The target is a four-helix bundle protein from Bacteroidota, and the sequence used here may be just one domain of it. Its site combines helix surfaces with neighbouring loops, where aromatic and aliphatic side chains lie among polar ones.

Target sequence: MERDLKGRTKKFALSIINLVELLPNTISGRAIANQLIRCGTSVAANYRAATRSRSDKEFVAKIGIVIEEADESEFWLEMIQEKGWFDVSLLKQEANELIAIFVSIVKKMKLK

The starting binder, an antibody Fv: VH: QVQLVQSGAEVKKPGSSVKVSCKASGGTLTKYFVHWVRQAPGQGLEYLGYILMKEDYTNYNEKFKGRVTITADKSTSTAYMELSSLRSEDTAVYYCARSGDIFMGGKDDYWGQGTMVTVSS VL: DVVMTQSPLSLPVTLGQPASISCRSSQSLEFFPGLNFLYWFQQRPGQSPRRLIYKASNRDSGVPDRFSGSGSGTDFTLKISRVEAEDVGVYYCMQAMKQPLTFGQGTKLEIK

Predicted structure:
């Protein structure tokens, strides 16, 4: 059971920040870094905003954004894996787990 | 079996340059990171930088930026490290190491035998 | 730069007895929960360094199981359960969380 999604998403965002600083400063490295830092940190920022929602409808909408940003993060992590710069399989797995958790939360909210 | 074979020992005067080679035997460097590390006599290990050969990209320890140049020849699977403006404190054994990632933590991690560079007047 | 501090710097040990080497970093090496970018190297007399432990606790291929790594964040330990004559040498920790990669000062292990 998720005890601390605020902390977990924050750690994911910090991991992304650390990763992008280590990528090669090539055209592709810079392009991927810029995209990944935006979407990876947005996972945490949007989840934090969702915890302050005033309604279930607002919460579900913000979690939808979190899901989109986590999915985009997973895509850019796959690009890093394919480039062979660093094995990001654990971070990709975390992105997928976060997606699954937030999809489940939305489904439960809709069944109420 | 993969071995990294480095060029032989060198004696240099202050102010000159040295270029150390590192060549894979029984394998290749072209799809790997090649890291350079040095060790002064009786001292610990000090990181110099790396080259990612397939992208021709280098990253240097800022301490040595401006004096160190890391290059490669893909056709011969050979990496090079050149240190300029040599000083006596540059006397050290210089190692190359192949790694599957940017952190020296990847698969197929191999070290060269080391190259002694002595700087004396 | 991340400063790595080893203790002790000299470690005389009786054959067959345990040995323990401490490594402390000036910054957290936790890249992701449960994943620490801390590495241990062994340098036998007259030889090149050899990686023993990667990512804090994983033994490299061919490393005897008497070697183990533990720790997280800023504090890490390398243990040898029963020291053998072939274990003589200098042991270095290294961090890979930030460039430049940095090493501890080394711990010289000797047989009494």

Numbering runs sequentially along each chain, without an antibody numbering scheme. The site includes target Ser15, Asn18, Leu19, Leu22, Lys83, Leu90 and Leu91 in helices, and Pro24, Thr26, Trp85 and Phe86 in loops. All structures and outcomes here are predicted by a model, and none has been tested experimentally. Each round edits the parent, meaning the best design so far, and an edit is carried forward only if the variant outranks it.

Round 1. In CDR-L1, light-chain Phe31 rests against target Asn18, Leu19 and Phe86 and makes a backbone hydrogen bond to Ser15, while light-chain Pro33 grazes target Lys11. What does Phe31Gln + Pro33Gln do?

Prediction: The variant is less likely to bind, by the model, and cannot be placed reliably on the target. Losing the ring's packing or the proline's stiffness could be responsible, but the pair does not separate them.

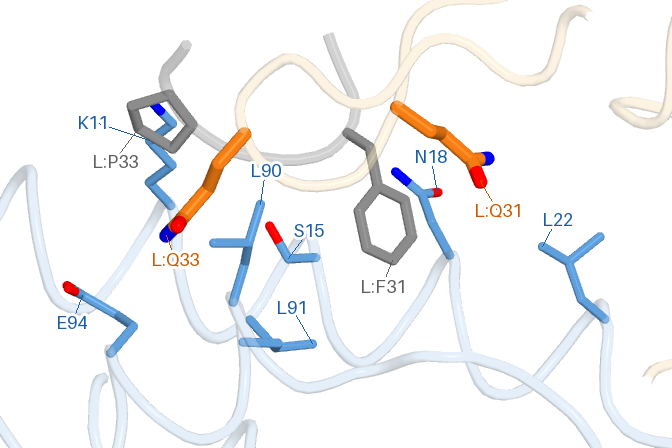
Light-chain Phe31Gln + Pro33Gln, with old side chains gray, new ones orange, and target residues including Lys11, Ser15 and Asn18 blue. Throughout, dashed lines are the polar contacts of just the one model drawn; only those that persist from model to model count as bonds in the text.

Round 2. Heavy-chain Glu55 in CDR-H2 forms a salt bridge with target Lys83, and both touches and hydrogen-bonds to Trp85. How does Glu55Asp fare?

Prediction: The model rates binding less likely and settles on no clear arrangement. Aspartate keeps the charge but is one carbon shorter, so it may reach these partners poorly.

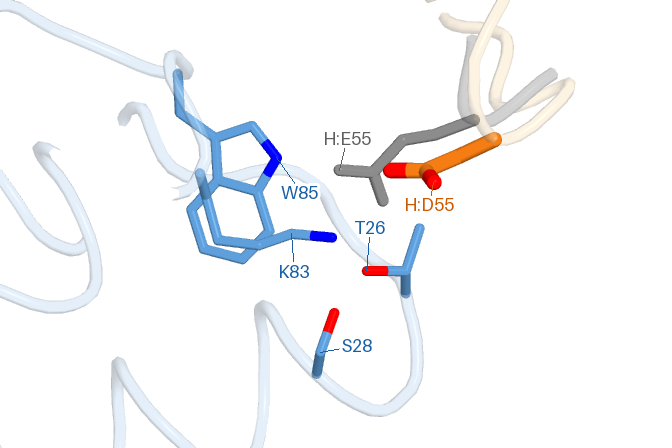
Heavy-chain Glu55Asp with target Thr26, Lys83 and Trp85.

Round 3. Heavy-chain Asp101 in CDR-H3 only brushes target Trp85 and Phe86. What follows from Asp101Ile?

Prediction: Binding becomes less likely in the model, and the placement is uncertain. Despite its aromatic neighbours, the aspartate may have a role that a hydrophobic group cannot fill, such as shaping its own loop.

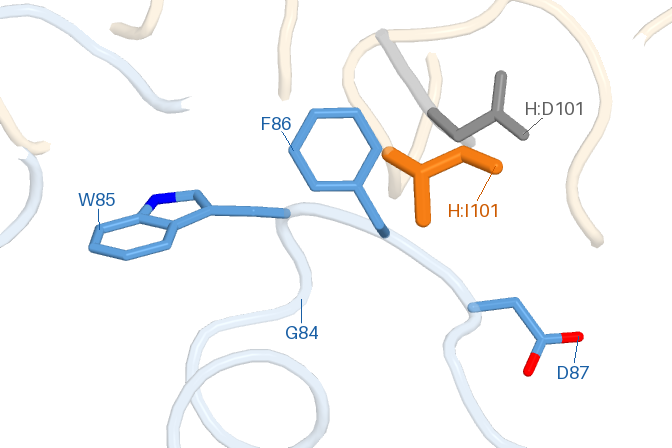
Heavy-chain Asp101Ile beside target Trp85, Phe86 and Asp87.

Round 4. What if the same lightly touching aspartate becomes valine, in heavy-chain Asp101Val?

Prediction: This variant too is less likely to bind, by the model, with no dependable contacts to inspect. Valine is smaller than isoleucine, so bulk alone is probably not the problem.

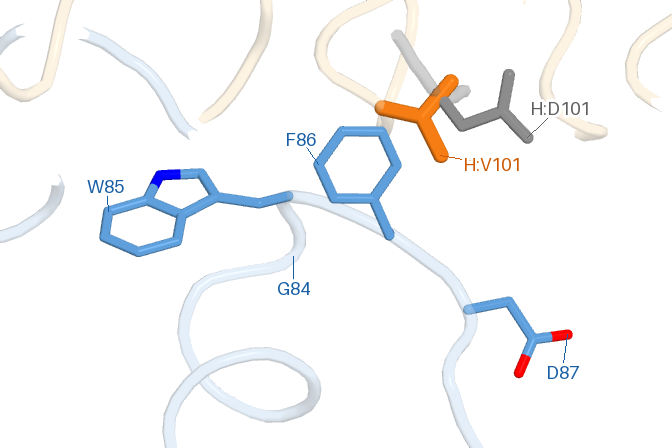
Heavy-chain Asp101Val beside target Gly84 through Asp87.

Round 5. Light-chain Gln99 in CDR-L3 has no lasting contact with the target. What is the effect of Gln99Val?

Prediction: The modelled chance of binding falls, and the complex is poorly defined. Contacts with the target do not explain this result.

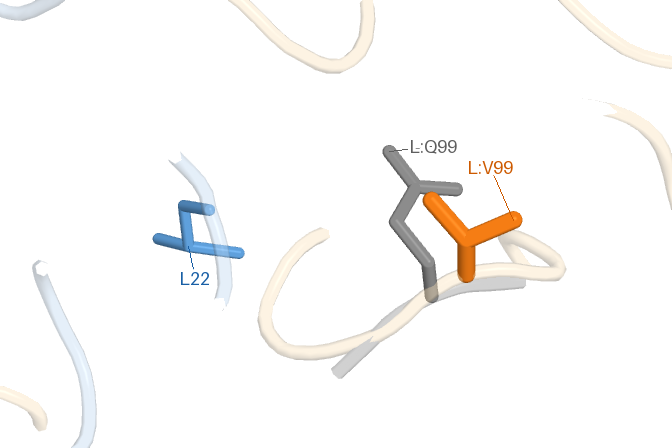
Light-chain Gln99Val with target Leu22.

Round 6. Heavy-chain Phe33 in CDR-H1 lies against target Trp85. How does Phe33Leu compare with the parent?

Prediction: It is less likely to bind, according to the model, which finds no convincing fit. Leucine is still hydrophobic, but a flat ring may suit the broad tryptophan better.

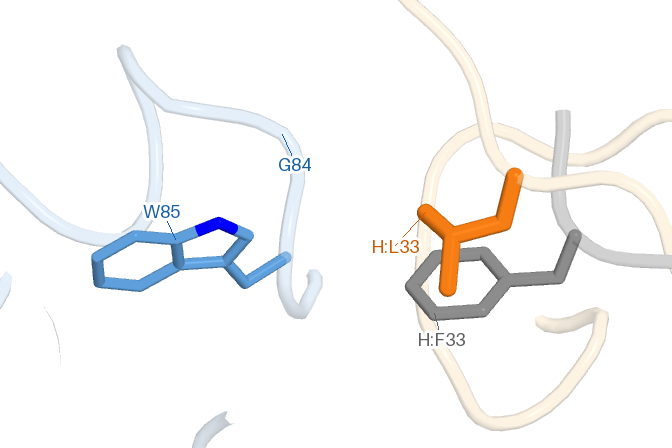
Heavy-chain Phe33Leu next to target Gly84 and Trp85.

Round 7. Heavy-chain Tyr57 in CDR-H2 covers target Pro24, Asn25 and Thr26 and hydrogen-bonds to the Asn25 backbone. Heavy-chain Phe103 in CDR-H3 meets target Leu22 and Phe86. What comes of Tyr57Asn + Phe103Trp?

Prediction: The pair makes binding less likely, by the model, and leaves the new contacts unresolved. Asparagine may cover too little of the target loop, tryptophan may crowd its space, or both.

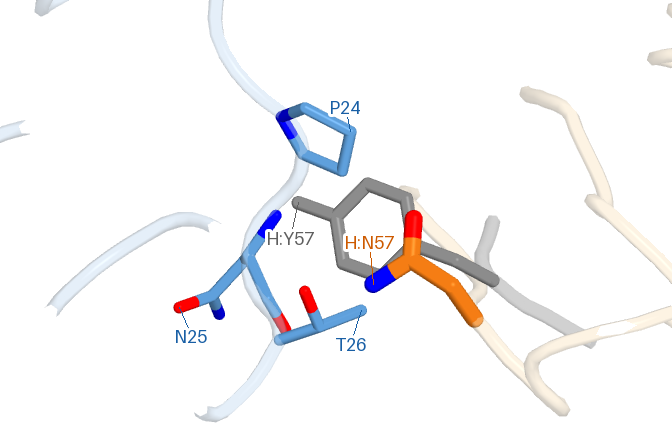
Heavy-chain Tyr57Asn with target Pro24, Asn25 and Thr26.

Round 8. Heavy-chain Tyr50 in CDR-H2 makes no consistent target contact, whereas light-chain Phe32 in CDR-L1 leans on target Leu91 and Glu94. What happens with heavy-chain Tyr50Asp + light-chain Phe32Arg?

Prediction: The model finds this variant less likely to bind and cannot position it securely. Arginine could in principle pair with target Glu94, but lost ring packing or the new heavy-chain charge may outweigh any benefit.

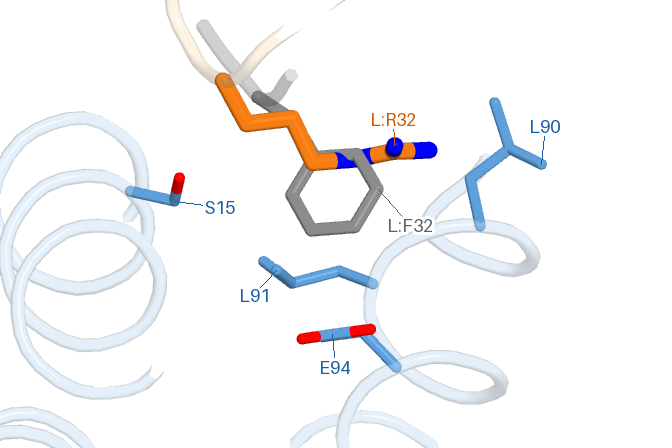
Light-chain Phe32Arg, laid onto the parent's pose, with target Leu90, Leu91 and Glu94.

Round 9. Heavy-chain Phe33 contacts target Trp85, and light-chain Phe31 sits against target Asn18, Leu19 and Phe86. Where does heavy-chain Phe33Met + light-chain Phe31Arg rank?

Prediction: It falls below the parent, being less likely to bind by the model, with no trustworthy placement. Each edit removes a ring from the interface, and either could account for the drop.

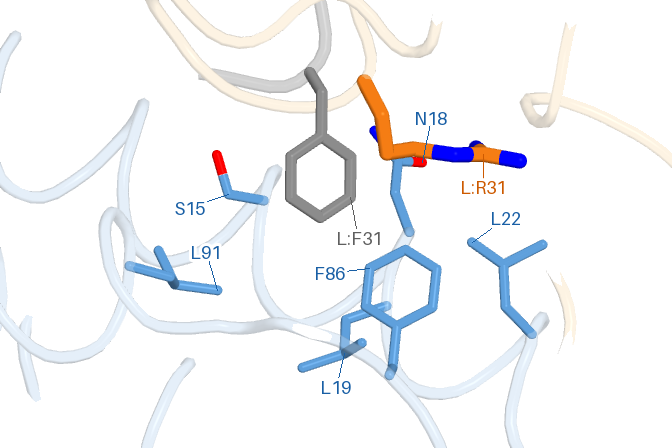
Light-chain Phe31Arg among target Asn18, Leu19, Leu22 and Phe86.

Round 10. Heavy-chain Lys54 in CDR-H2 hydrogen-bonds to the backbone of target Lys83, and heavy-chain Asp101 skims target Trp85 and Phe86. What does reversing both charges with Lys54Asp + Asp101Lys do?

Prediction: Binding is computed to be less likely, and the geometry is uncertain. An aspartate side chain cannot donate the lysine's hydrogen bond, though losing heavy-chain Asp101 may be enough by itself.

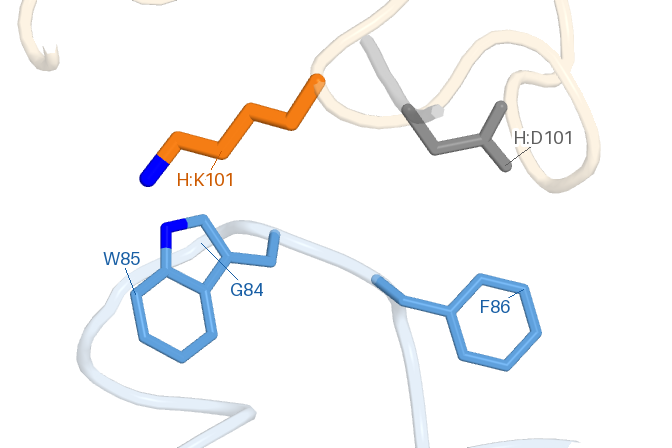
Heavy-chain Asp101Lys, laid onto the parent's pose, with target Gly84, Trp85 and Phe86.

Round 11. The parent is still the starting design, with heavy-chain Phe103 against target Leu22 and Phe86. How does Phe103Met fare?

Prediction: The variant is more likely to bind, by the model, and becomes the parent. Methionine keeps the Leu22 contact but not that with Phe86, and light-chain Phe32 now reaches target Leu90. A slimmer side chain may let the surrounding loops settle better.

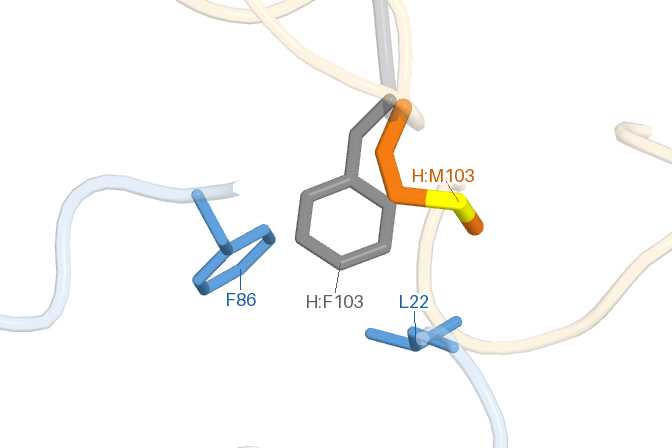
Heavy-chain Phe103Met with target Leu22 and Phe86.

Round 12. Light-chain Phe37 in CDR-L1 presses against target Phe86. What does Phe37Leu do?

Prediction: The model judges binding far more likely, so this edit joins heavy-chain Met103 in the parent. Leucine still touches target Phe86, and heavy-chain Asp101 now packs there too. Light-chain Phe31 adds a backbone hydrogen bond to target Asn18, and light-chain Pro33 settles against target Lys11. The smaller residue plausibly allows a closer approach.

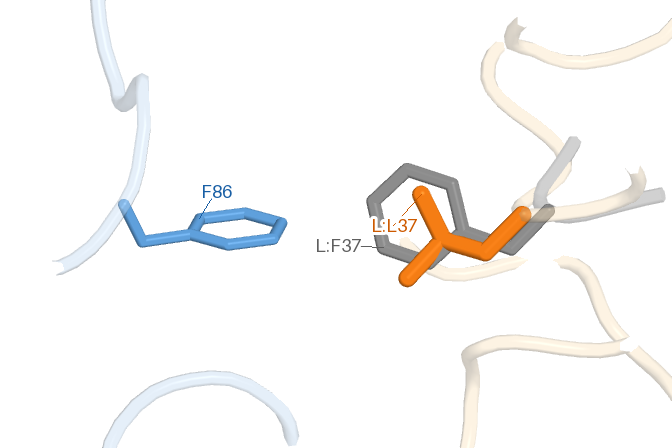
Light-chain Phe37Leu beside target Phe86.

Round 13. Light-chain Phe31 now nestles among target Asn18, Leu19, Leu22 and Phe86, with backbone hydrogen bonds to Ser15 and Asn18. What follows from Phe31Glu?

Prediction: This variant is far less likely to bind, by the model, and has no well-defined position. A charged group is probably a poor substitute for a ring on this largely hydrophobic patch.

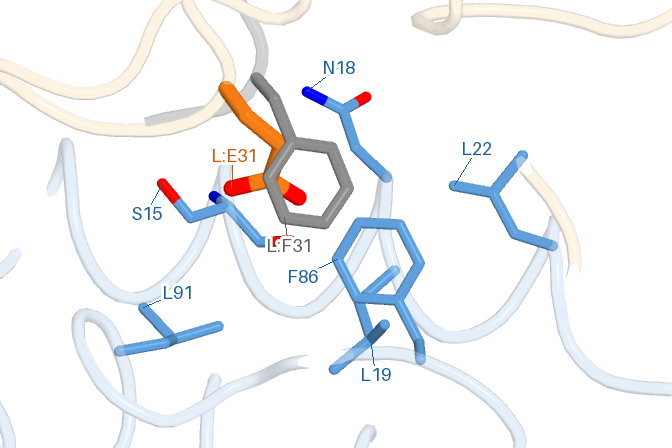
Light-chain Phe31Glu among target Ser15, Asn18, Leu19 and Phe86.

Round 14. What if that same ring gives way to a small, uncharged side chain, in light-chain Phe31Thr?

Prediction: Again the model makes binding far less likely. Threonine retains only the backbone hydrogen bond to target Ser15, and heavy-chain Asp101 loses its packing against target Phe86. Avoiding charge is not enough, which suggests that the patch needs the ring's broad nonpolar surface.

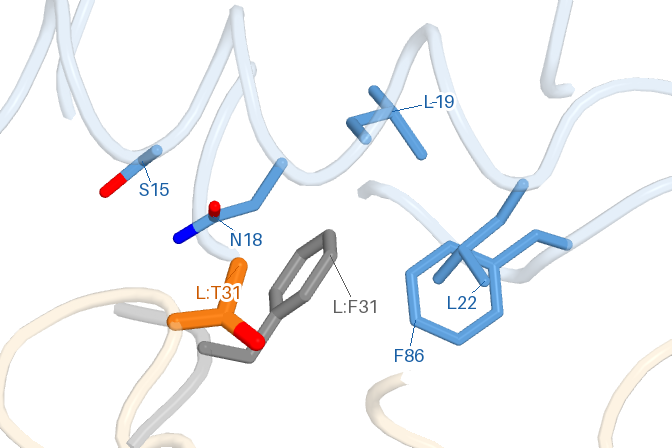
Light-chain Phe31Thr with target Ser15, Asn18, Leu19 and Phe86.

Round 15. Heavy-chain Leu52 in CDR-H2 makes glancing contact with target Trp85, as heavy-chain Gly100 in CDR-H3 does with target Gly84. What comes of Leu52Ala + Gly100Glu?

Prediction: Together they leave the design far less likely to bind, by the model. Alanine has no persistent contact, and glutamate still only grazes Gly84. Heavy-chain Phe33 gains contact with target Gly84, while heavy-chain Ile102 leaves target Pro24. These modest shifts hardly explain so large a drop, and either edit might disturb loop shape.

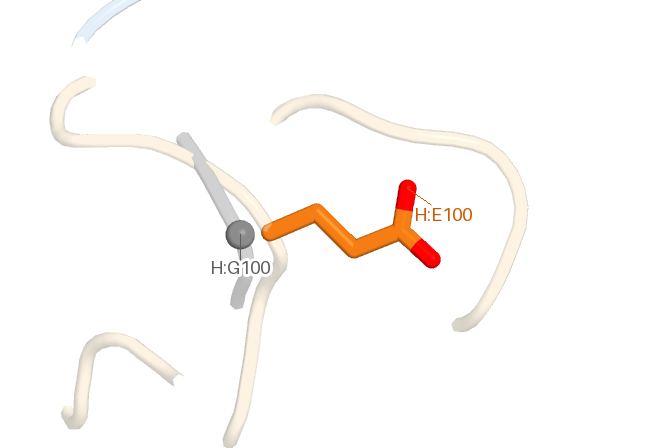
Heavy-chain Gly100Glu, with no target residue near enough to be drawn.

Round 16. In the current parent, heavy-chain Asp101 sits against target Phe86. How does Asp101Leu compare?

Prediction: By the model, binding is far less likely. Leucine keeps the Phe86 contact, but heavy-chain Met103 loses target Leu22, and heavy-chain Glu55 gives up its packing and hydrogen bond with target Trp85 while gaining Thr26. As with isoleucine and valine, removing the aspartate may alter how CDR-H3 sits.

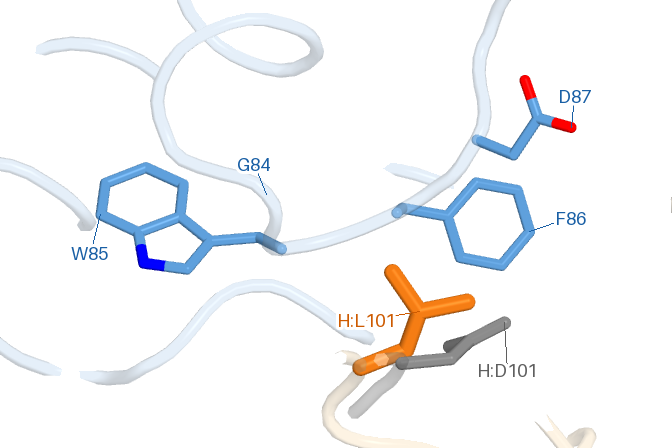
Heavy-chain Asp101Leu beside target Trp85, Phe86 and Asp87.

Round 17. Heavy-chain Tyr57 still spans target Pro24 to Thr26 and hydrogen-bonds to the Asn25 backbone, while heavy-chain Met103 touches target Leu22 and Phe86 in this parent. What does Tyr57Leu + Met103Thr do?

Prediction: The variant is more likely to bind, by the model, and both edits are kept. Leucine contacts target Pro24, Thr26 and Trp85, giving up Asn25, and threonine touches only Phe86. Heavy-chain Ile102 trades target Pro24 for Phe86. Heavy-chain Glu55 again loses its Trp85 contacts, so that loss alone is unlikely to explain round 16. Repacking around the target's aromatic pair may be the benefit, though neither edit can be credited separately.

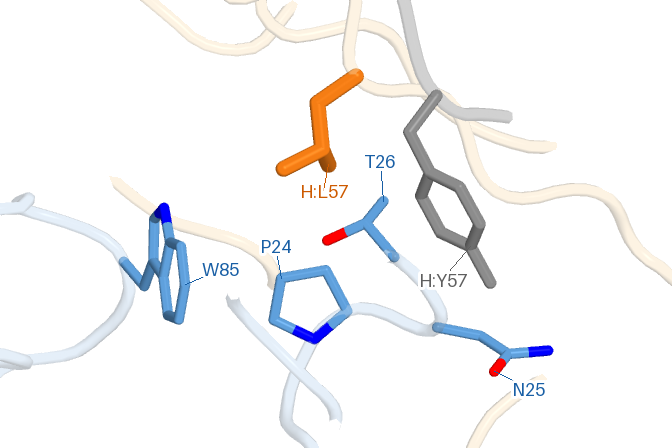
Heavy-chain Tyr57Leu with target Pro24, Asn25, Thr26 and Trp85.

The best design overall differs from the start by heavy-chain Tyr57Leu + Phe103Thr and light-chain Phe37Leu. The model rates it far more likely to bind than the start and is confident of its interface.

Final sequence: VH: QVQLVQSGAEVKKPGSSVKVSCKASGGTLTKYFVHWVRQAPGQGLEYLGYILMKEDLTNYNEKFKGRVTITADKSTSTAYMELSSLRSEDTAVYYCARSGDITMGGKDDYWGQGTMVTVSS VL: DVVMTQSPLSLPVTLGQPASISCRSSQSLEFFPGLNLLYWFQQRPGQSPRRLIYKASNRDSGVPDRFSGSGSGTDFTLKISRVEAEDVGVYYCMQAMKQPLTFGQGTKLEIK

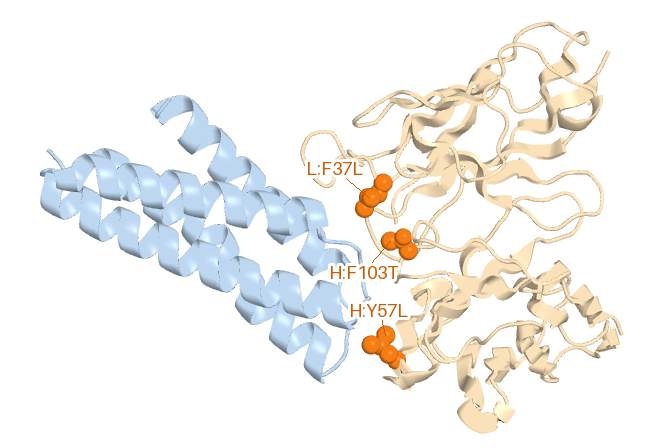
The whole final complex, with the target pale blue, the binder pale orange and side chains that differ from the start as orange spheres.

The predictions favor a binder that surrounds target Trp85 and Phe86 with well-fitted, mostly hydrophobic side chains. Heavy-chain Phe33, Leu57 and Ile102 meet Trp85, with Ile102 adding a backbone-to-backbone hydrogen bond. Heavy-chain Asp101, Ile102 and Thr103 join light-chain Phe31 and Leu37 around Phe86. On the helices, light-chain Phe31 engages target Ser15, Asn18 and Leu19, and light-chain Phe32 covers target Leu90, Leu91 and Glu94.

Aromatic rings are favored at light-chain 31 and heavy-chain 33, but smaller side chains do better than phenylalanine at light-chain 37 and heavy-chain 103. The support for leucine at heavy-chain 57, threonine at heavy-chain 103 and a ring at light-chain 32 comes only from paired edits. The model also prefers glutamate at heavy-chain 55, long enough to reach target Lys83, and aspartate at heavy-chain 101.

The predictions argue against polar or charged replacements for light-chain Phe31, shortening heavy-chain Glu55, and making heavy-chain Asp101 hydrophobic. They also caution against assuming that a residue with little target contact, such as light-chain Gln99, is free to change.